User: The target is a DUF1343 domain-containing protein from Bacteroidota: MDAVVFDIQDVGARFYTYISTMHYVMEACAANGKEFIVLDRPNPNDYVDGPVRRKGFESFVGMHPIPVLHGLTVGELARMINGEKWLNTADTCHLQVVTMEHWRHGDACHLPVKPSPNLPNPQAVRLYPSLCLFEGTIVSVGRGTDFPFQVLGCPDAKYGTFQFTPVSLPGFDANPLQKDKRCYGIDLREMPFEGGFSLRFLLDFYRKAGKDRRAFFSRPEWFDLLAGSGELRRQITGGMTEKEIRASWQPELKAYRQMRKKYLLYEER
The starting nanobody, numbered sequentially, is: QVQLVESGGGLVQAEGSLRLSCLVSGDIFITANLGWYRQAPGKQREFVARILVTGSTTYADSVRGRFTISKDNSKKTLYLQMGSLQPEDTAVYYCRLFGPDDYWGQGTQVTVSS

Predicted starting complex, target first:
Amino acid sequence: MDAVVFDIQDVGARFYTYISTMHYVMEACAANGKEFIVLDRPNPNDYVDGPVRRKGFESFVGMHPIPVLHGLTVGELARMINGEKWLNTADTCHLQVVTMEHWRHGDACHLPVKPSPNLPNPQAVRLYPSLCLFEGTIVSVGRGTDFPFQVLGCPDAKYGTFQFTPVSLPGFDANPLQKDKRCYGIDLREMPFEGGFSLRFLLDFYRKAGKDRRAFFSRPEWFDLLAGSGELRRQITGGMTEKEIRASWQPELKAYRQMRKKYLLYEER
Amino acid sequence: QVQLVESGGGLVQAEGSLRLSCLVSGDIFITANLGWYRQAPGKQREFVARILVTGSTTYADSVRGRFTISKDNSKKTLYLQMGSLQPEDTAVYYCRLFGPDDYWGQGTQVTVSS
Repeated sequence: MDAVVFDIQDVGARFYTYISTMHYVMEACAANGKEFIVLDRPNPNDYVDGPVRRKGFESFVGMHPIPVLHGLTVGELARMINGEKWLNTADTCHLQVVTMEHWRHGDACHLPVKPSPNLPNPQAVRLYPSLCLFEGTIVSVGRGTDFPFQVLGCPDAKYGTFQFTPVSLPGFDANPLQKDKRCYGIDLREMPFEGGFSLRFLLDFYRKAGKDRRAFFSRPEWFDLLAGSGELRRQITGGMTEKEIRASWQPELKAYRQMRKKYLLYEER
Repeated sequence: QVQLVESGGGLVQAEGSLRLSCLVSGDIFITANLGWYRQAPGKQREFVARILVTGSTTYADSVRGRFTISKDNSKKTLYLQMGSLQPEDTAVYYCRLFGPDDYWGQGTQVTVSS
């Protein structure tokens, strides 16, 4: 067989590692003279938003210099990776994209299966881009519970009234953040949330930390890899508002939107 | 069960060279950012060098031009080639695997005599 088929439901966020796996598969296909075929699927977080990953912050959770929400299907992203020459190989990946019919950017997305055990439903998928950065902080996102990426909390009542206790879930999250500690925070399972990338949760919890702010970013290097640079953490600790932070992204987002146009396979609404 | 095992340390004369190795067990080597750190007696652990998942490297100013970090994905091994060694390079050198979790080796002693 001279071809590899990529048929995975992505969630449309830079730090969701399926697109990094795709990158490695594309490199392997190029190096071995194999055809790479993407069976394209909708992007359930079909926005262009968030900080662009800067040089020096490459990782498995940020292999490409794209914003947190890149607004591409995996097929379109494969075209961008190839066209911008982001593969670490002299060879070109022979790429084919099997497009969707009757789908446009901005269309509603109904996922037939959950993307992963920790993203079990549409609410978790919509929240994930805005909650994942907490994984570099003291704040639990609910790993080790029945509602991962749908809650936020810490072991201090100042963070809120909703309570949960992360526990070991062998095979999924054997050692979740705040394991065996009663956390206080917020329940987002039923909160109306349109999607997109919001800093309001992160800024709210940082503010609530009060005197504990120095310890808030418990894994600052990991936070910066997820965020794509050290800038977001410095902006938060420096007291910037969400409006000011979002304004700082606009030059790179403008440039990205122009680059993105070259690789679209679908009309925009 | 991720384990990091350093080797290649020892005693060396000033201006000499050493090559440190760090063998990583487990499946996460290829997808990880990797680095070397060192700790001299009575001092805090400090950054030496890092190699990112993409192959991109970063060095502390104190070792730039003298040390080279590299990796071999097939052997799951991280290397630090140390040249032009000076007495101030004397330290315990630690291998680090940096990702969703943070793993450290037990360290290997490097001693540079004058």

Model: The structures are computed rather than measured, so every effect on binding is a prediction.

User: The binder's Leu52, in CDR2, rests against target Gly56 and Glu58. Does L52D make it a weaker binder?

Model: Yes, much weaker, by prediction, and no reliable binding pose emerges. Aspartate probably sacrifices nonpolar contact while bringing negative charge close to Glu58.

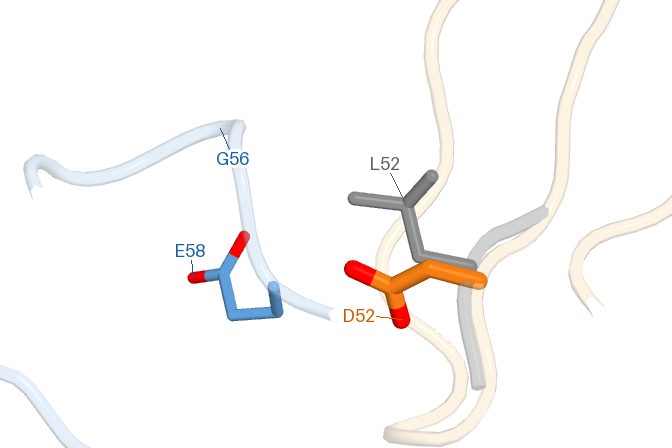
L52D overlaid on the parent's pose near target Gly56 and Glu58, with the old side chain gray, the new one orange and target residues blue. Dashes in these pictures mark polar contacts in a single prediction; the text follows the consensus of the predictions, so the two can differ.

User: Binder Thr31, in CDR1, touches target Phe60, while Gly99, in CDR3, grazes target Arg219 and Trp222. True or false: T31A/G99N would cost some binding.

Model: True; the predicted loss is large, and the complex is uncertain. Alanine may cover Phe60 less well, or asparagine may crowd CDR3, but this mutant cannot separate the two.

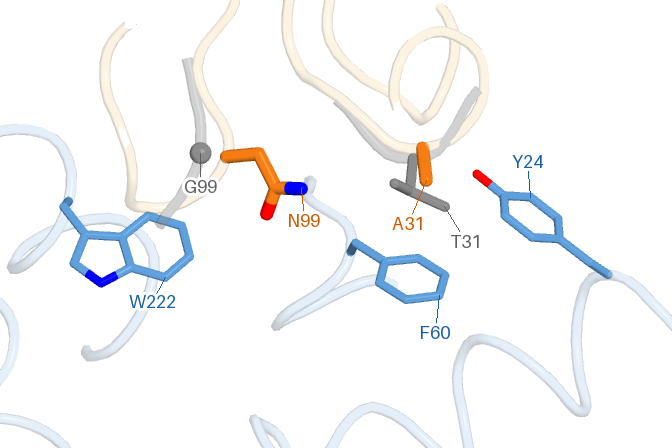
T31A/G99N overlaid on the parent's pose near target Tyr24, Phe60 and Trp222.

User: What is your best estimate for G99L alone, beside target Arg219 and Trp222: does it strengthen, weaken or preserve binding?

Model: It weakens binding greatly, by this estimate, leaving no dependable pose. The loop may need glycine's small size or backbone flexibility here.

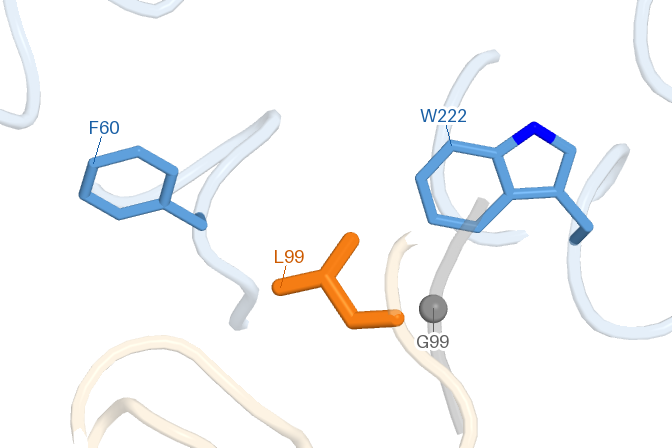
G99L overlaid on the parent's pose near target Phe60 and Trp222.

User: Binder Asn33, in CDR1, hydrogen-bonds to the target's Glu58 backbone, and Leu52 touches Gly56 and Glu58. Would you expect N33R/L52M to help engagement?

Model: No, it should hinder it badly. The model finds no convincing placement. Arginine may be too long to keep that hydrogen bond, and methionine may fit differently from leucine; either could be responsible.

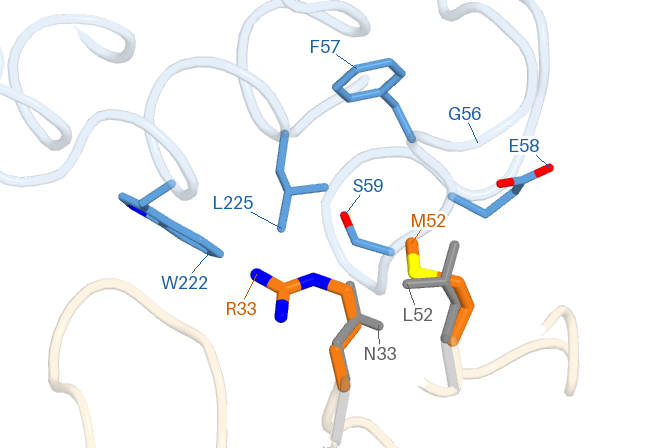
N33R/L52M overlaid on the parent's pose near target Gly56, Phe57, Glu58 and Ser59.

User: Binder Arg96, in CDR3, forms a salt bridge with target Glu221, and Gly99 skims Arg219 and Trp222. Does R96F/G99A weaken binding?

Model: Yes, the prediction is far weaker, with no trustworthy pose. Phenylalanine cannot form the salt bridge, although losing glycine could also contribute.

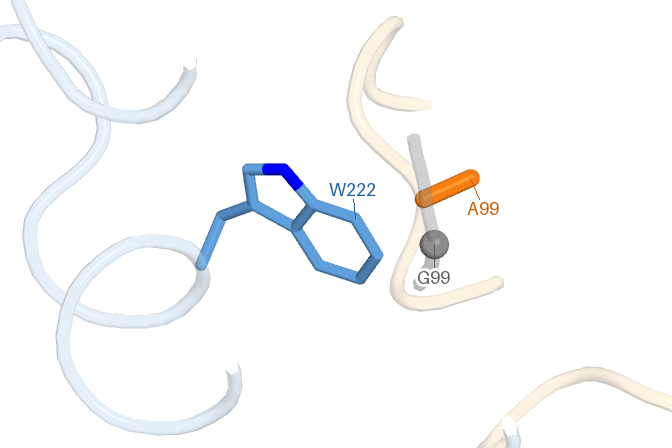
G99A, from this mutant, overlaid on the parent's pose near target Trp222.

User: Binder Ile30, in CDR1, brushes target Tyr24. Pro100, in CDR3, lies against target Trp222 and hydrogen-bonds through its backbone to Arg219. True or false: I30P/P100N would cost binding.

Model: True, binding is predicted to fall, and the pose is uncertain. Proline could distort CDR1, or asparagine could suit the tryptophan ring poorly.

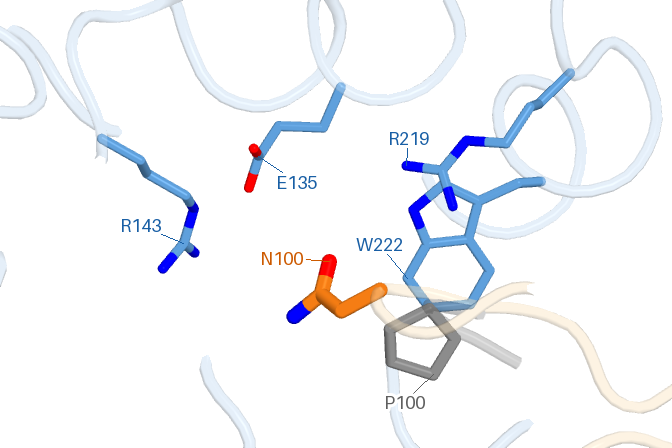
P100N, from this mutant, near target Glu135, Arg143, Arg219 and Trp222.

User: Would R96Y, replacing the arginine paired with target Glu221, strengthen, weaken or preserve binding?

Model: It weakens binding sharply, by this estimate, and no credible complex remains. Tyrosine can donate a hydrogen bond but has no positive charge. Both aromatic replacements are consistent with the salt bridge being important.

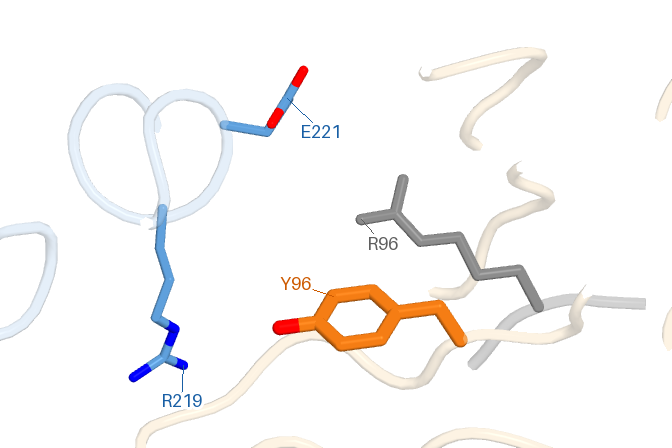
R96Y near target Arg219 and Glu221.

User: Would you expect L52I, at the leucine touching target Gly56 and Glu58, to help?

Model: No, it should hinder engagement severely, with no well-defined pose. Isoleucine is similarly hydrophobic but branches nearer the backbone. Together with the other replacements here, this suggests leucine's shape matters.

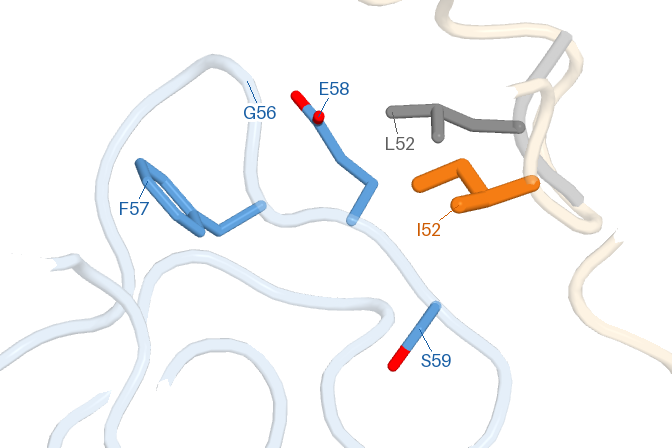
L52I near target Gly56, Phe57, Glu58 and Ser59.

User: Does P100R, replacing the proline that contacts target Arg219 and Trp222, make this a weaker binder?

Model: No, a stronger one, by prediction. Arg100 keeps the backbone hydrogen bond to Arg219 and lies against Trp222, perhaps because its long, flat-tipped side chain suits an aromatic ring. However, it approaches the like-charged target Arg143, and binder Phe98 loses its packing with target Glu221, Trp222 and Leu225, so the contacts do not fully explain the gain. This mutant becomes the parent sequence.

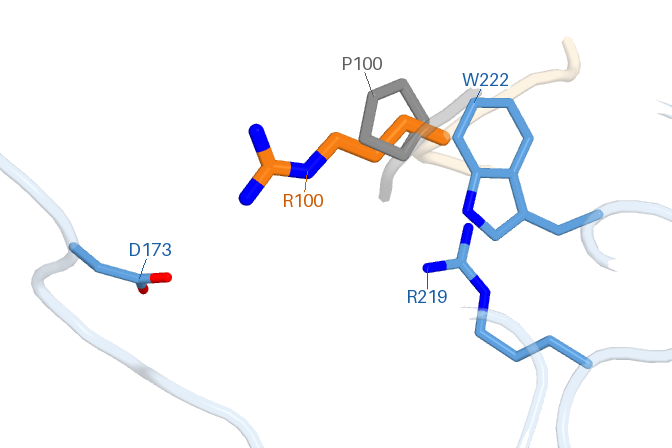
P100R near target Asp173, Arg219 and Trp222.

User: True or false: R100N, at the arginine now contacting target Arg219 and Trp222, would cost binding.

Model: True; a large loss is predicted, without a reliable pose. Short, polar asparagine may lack the packing surface that both proline and arginine offer Trp222.

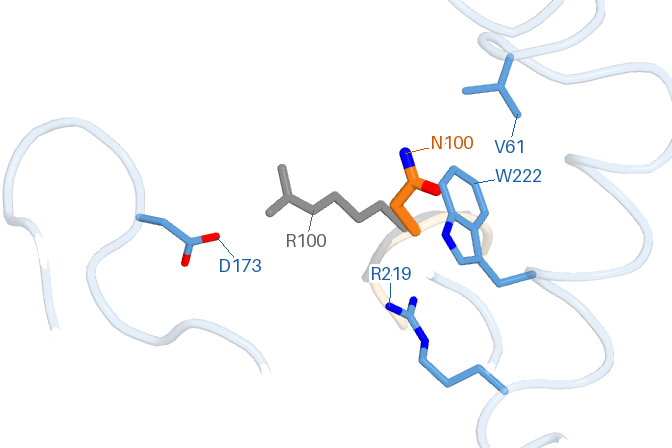
R100N overlaid on the parent's pose near target Val61, Asp173, Arg219 and Trp222.

User: Binder Asn33 now touches target Ser59 as well as bonding to the Glu58 backbone. What is your estimate for N33H?

Model: It should weaken binding greatly, and the placement becomes doubtful. Histidine can hydrogen-bond, but its ring probably cannot reproduce asparagine's geometry against this loop.

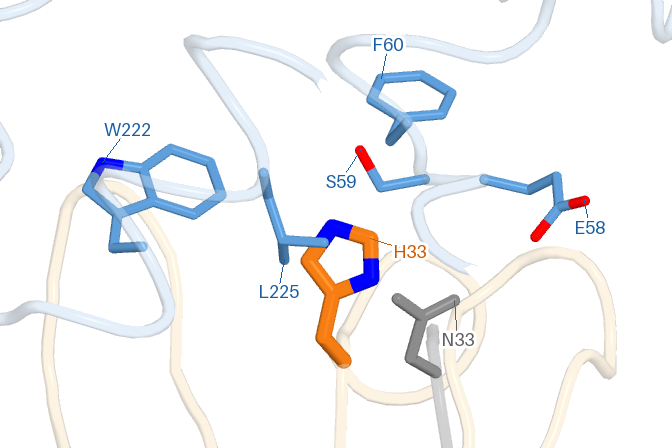
N33H near target Glu58, Ser59, Phe60, Trp222 and Leu225.

User: Would you expect N33Y/R50I to help? Binder Asn33 contacts target Glu58 and Ser59, while Arg50, in CDR2, has no consistent target contact.

Model: No, it should hinder engagement considerably, with no settled pose. Tyrosine may be too bulky, as arginine and histidine seem to be, though an indirect effect of R50I remains possible.

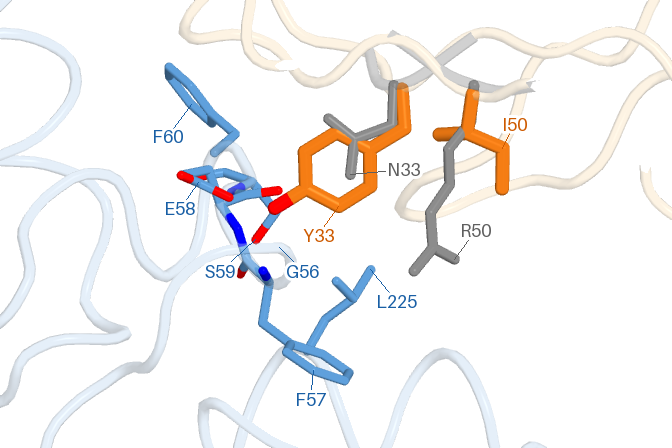
N33Y/R50I overlaid on the parent's pose near target Gly56, Phe57, Glu58, Ser59 and Phe60.

User: Binder Ser56, in CDR2, only just reaches target Glu58. Does S56R weaken binding?

Model: No, it is predicted to strengthen it. Arg56 forms a salt bridge with Glu58 and packs against both Glu58 and target Lys55. The added reach and charge pairing apparently outweigh repulsion from that lysine. The parent sequence now carries S56R/P100R.

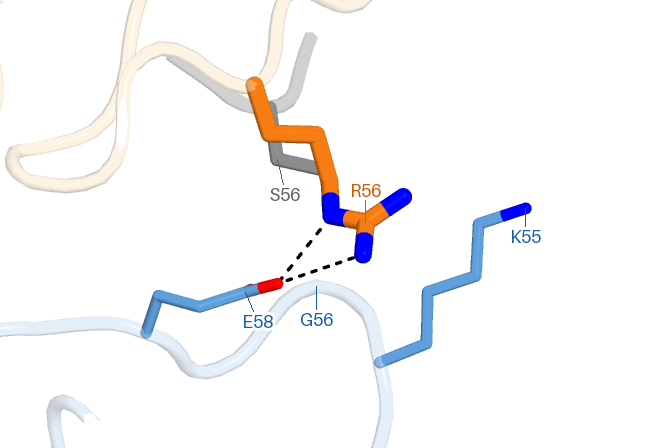
S56R near target Lys55, Gly56 and Glu58.

User: Neither binder Ala32, in CDR1, nor Phe98, in CDR3, keeps a stable target contact in this parent. True or false: A32G/F98L would cost binding.

Model: False; a large gain is predicted. Leu98 packs against target Leu225, while Gly32 still makes no lasting contact. Binder Val53 gains contact with target Phe60, and the Gly99 backbone bonds to Arg219. Binder Asp102 is no longer near the like-charged Glu221, though Thr54 loses contact with target Met63. The two smaller residues may let the loops settle more closely, but neither can be credited alone. Both join the parent sequence.

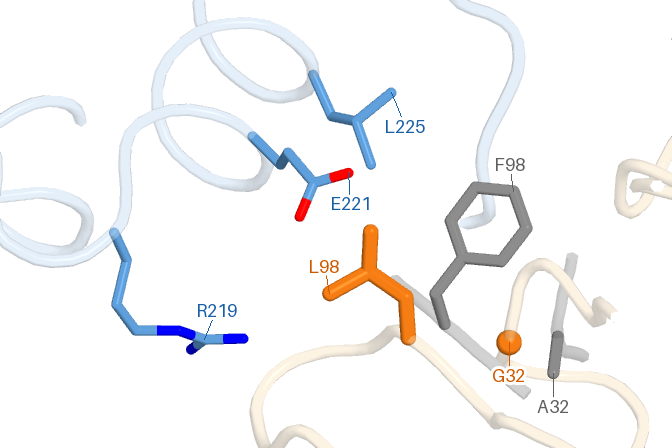
A32G/F98L near target Arg219, Glu221 and Leu225.

User: Binder Ile30 now packs against target Tyr24 and hydrogen-bonds to it through the backbone. Does I30F strengthen, weaken or preserve binding?

Model: It roughly preserves it, by this estimate. Phe30 loses the packing but keeps the backbone bond, which may matter more than the side chain. The parent sequence keeps isoleucine.

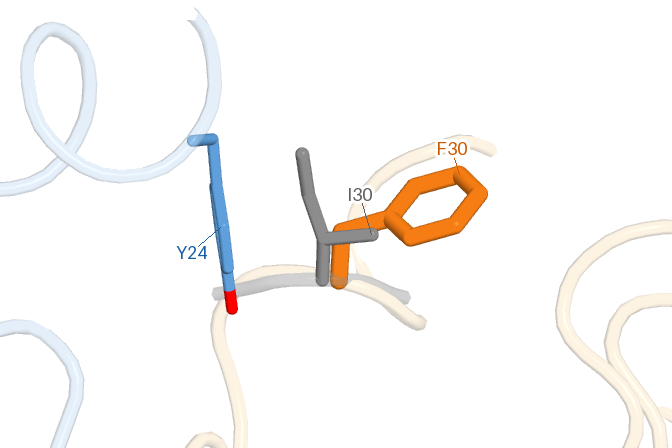
I30F near target Tyr24.

User: Binder Asp101, in CDR3, makes only glancing contact with target Arg219. Would you expect D101N to help?

Model: No, predicted engagement seems unaffected. Asn101 is just as marginal a contact, so the negative charge probably contributes little. The parent sequence keeps aspartate.

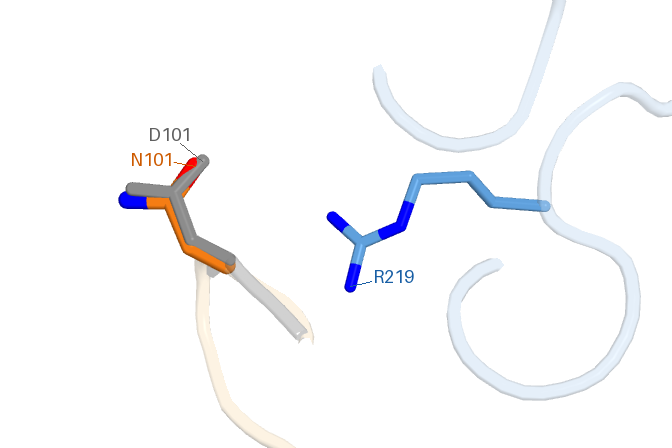
D101N near target Arg219.

User: Which design comes out best overall?

Model: A32G/S56R/F98L/P100R, which has a confidently modelled interface and is predicted to bind far better than the starting nanobody.
Its sequence is: QVQLVESGGGLVQAEGSLRLSCLVSGDIFITGNLGWYRQAPGKQREFVARILVTGRTTYADSVRGRFTISKDNSKKTLYLQMGSLQPEDTAVYYCRLLGRDDYWGQGTQVTVSS

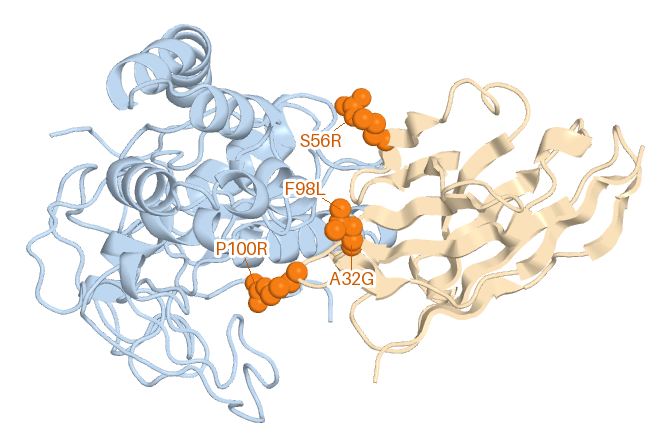
The final complex, with the target pale blue, the binder pale orange and side chains that differ from the start as orange spheres.

User: What does this target want from a binder?

Model: The predictions favor gripping two regions. At the target loop from Lys55 to Met63, they favor compact Asn33 bonding to the Glu58 backbone, leucine at 52 packing on Glu58, and Arg56 pairing with its charge. Binder Thr31 and Val53 cover Phe60. Elsewhere, the backbones of binder Ile30 and Thr54 bond to target Tyr24 and Asn88.

Around target Arg219 and the neighboring helix, they favor Arg96 pairing with Glu221, Leu98 against Leu225 (assessed only together with Gly32), and glycine at 99 followed by arginine at 100, both bonding to Arg219 through their backbones.

Binder positions 30 and 101 tolerate the replacements I30F and D101N. The predictions argue against larger residues at 33, aspartate or even isoleucine at 52, aromatics at 96, added bulk at 99 and asparagine at 100.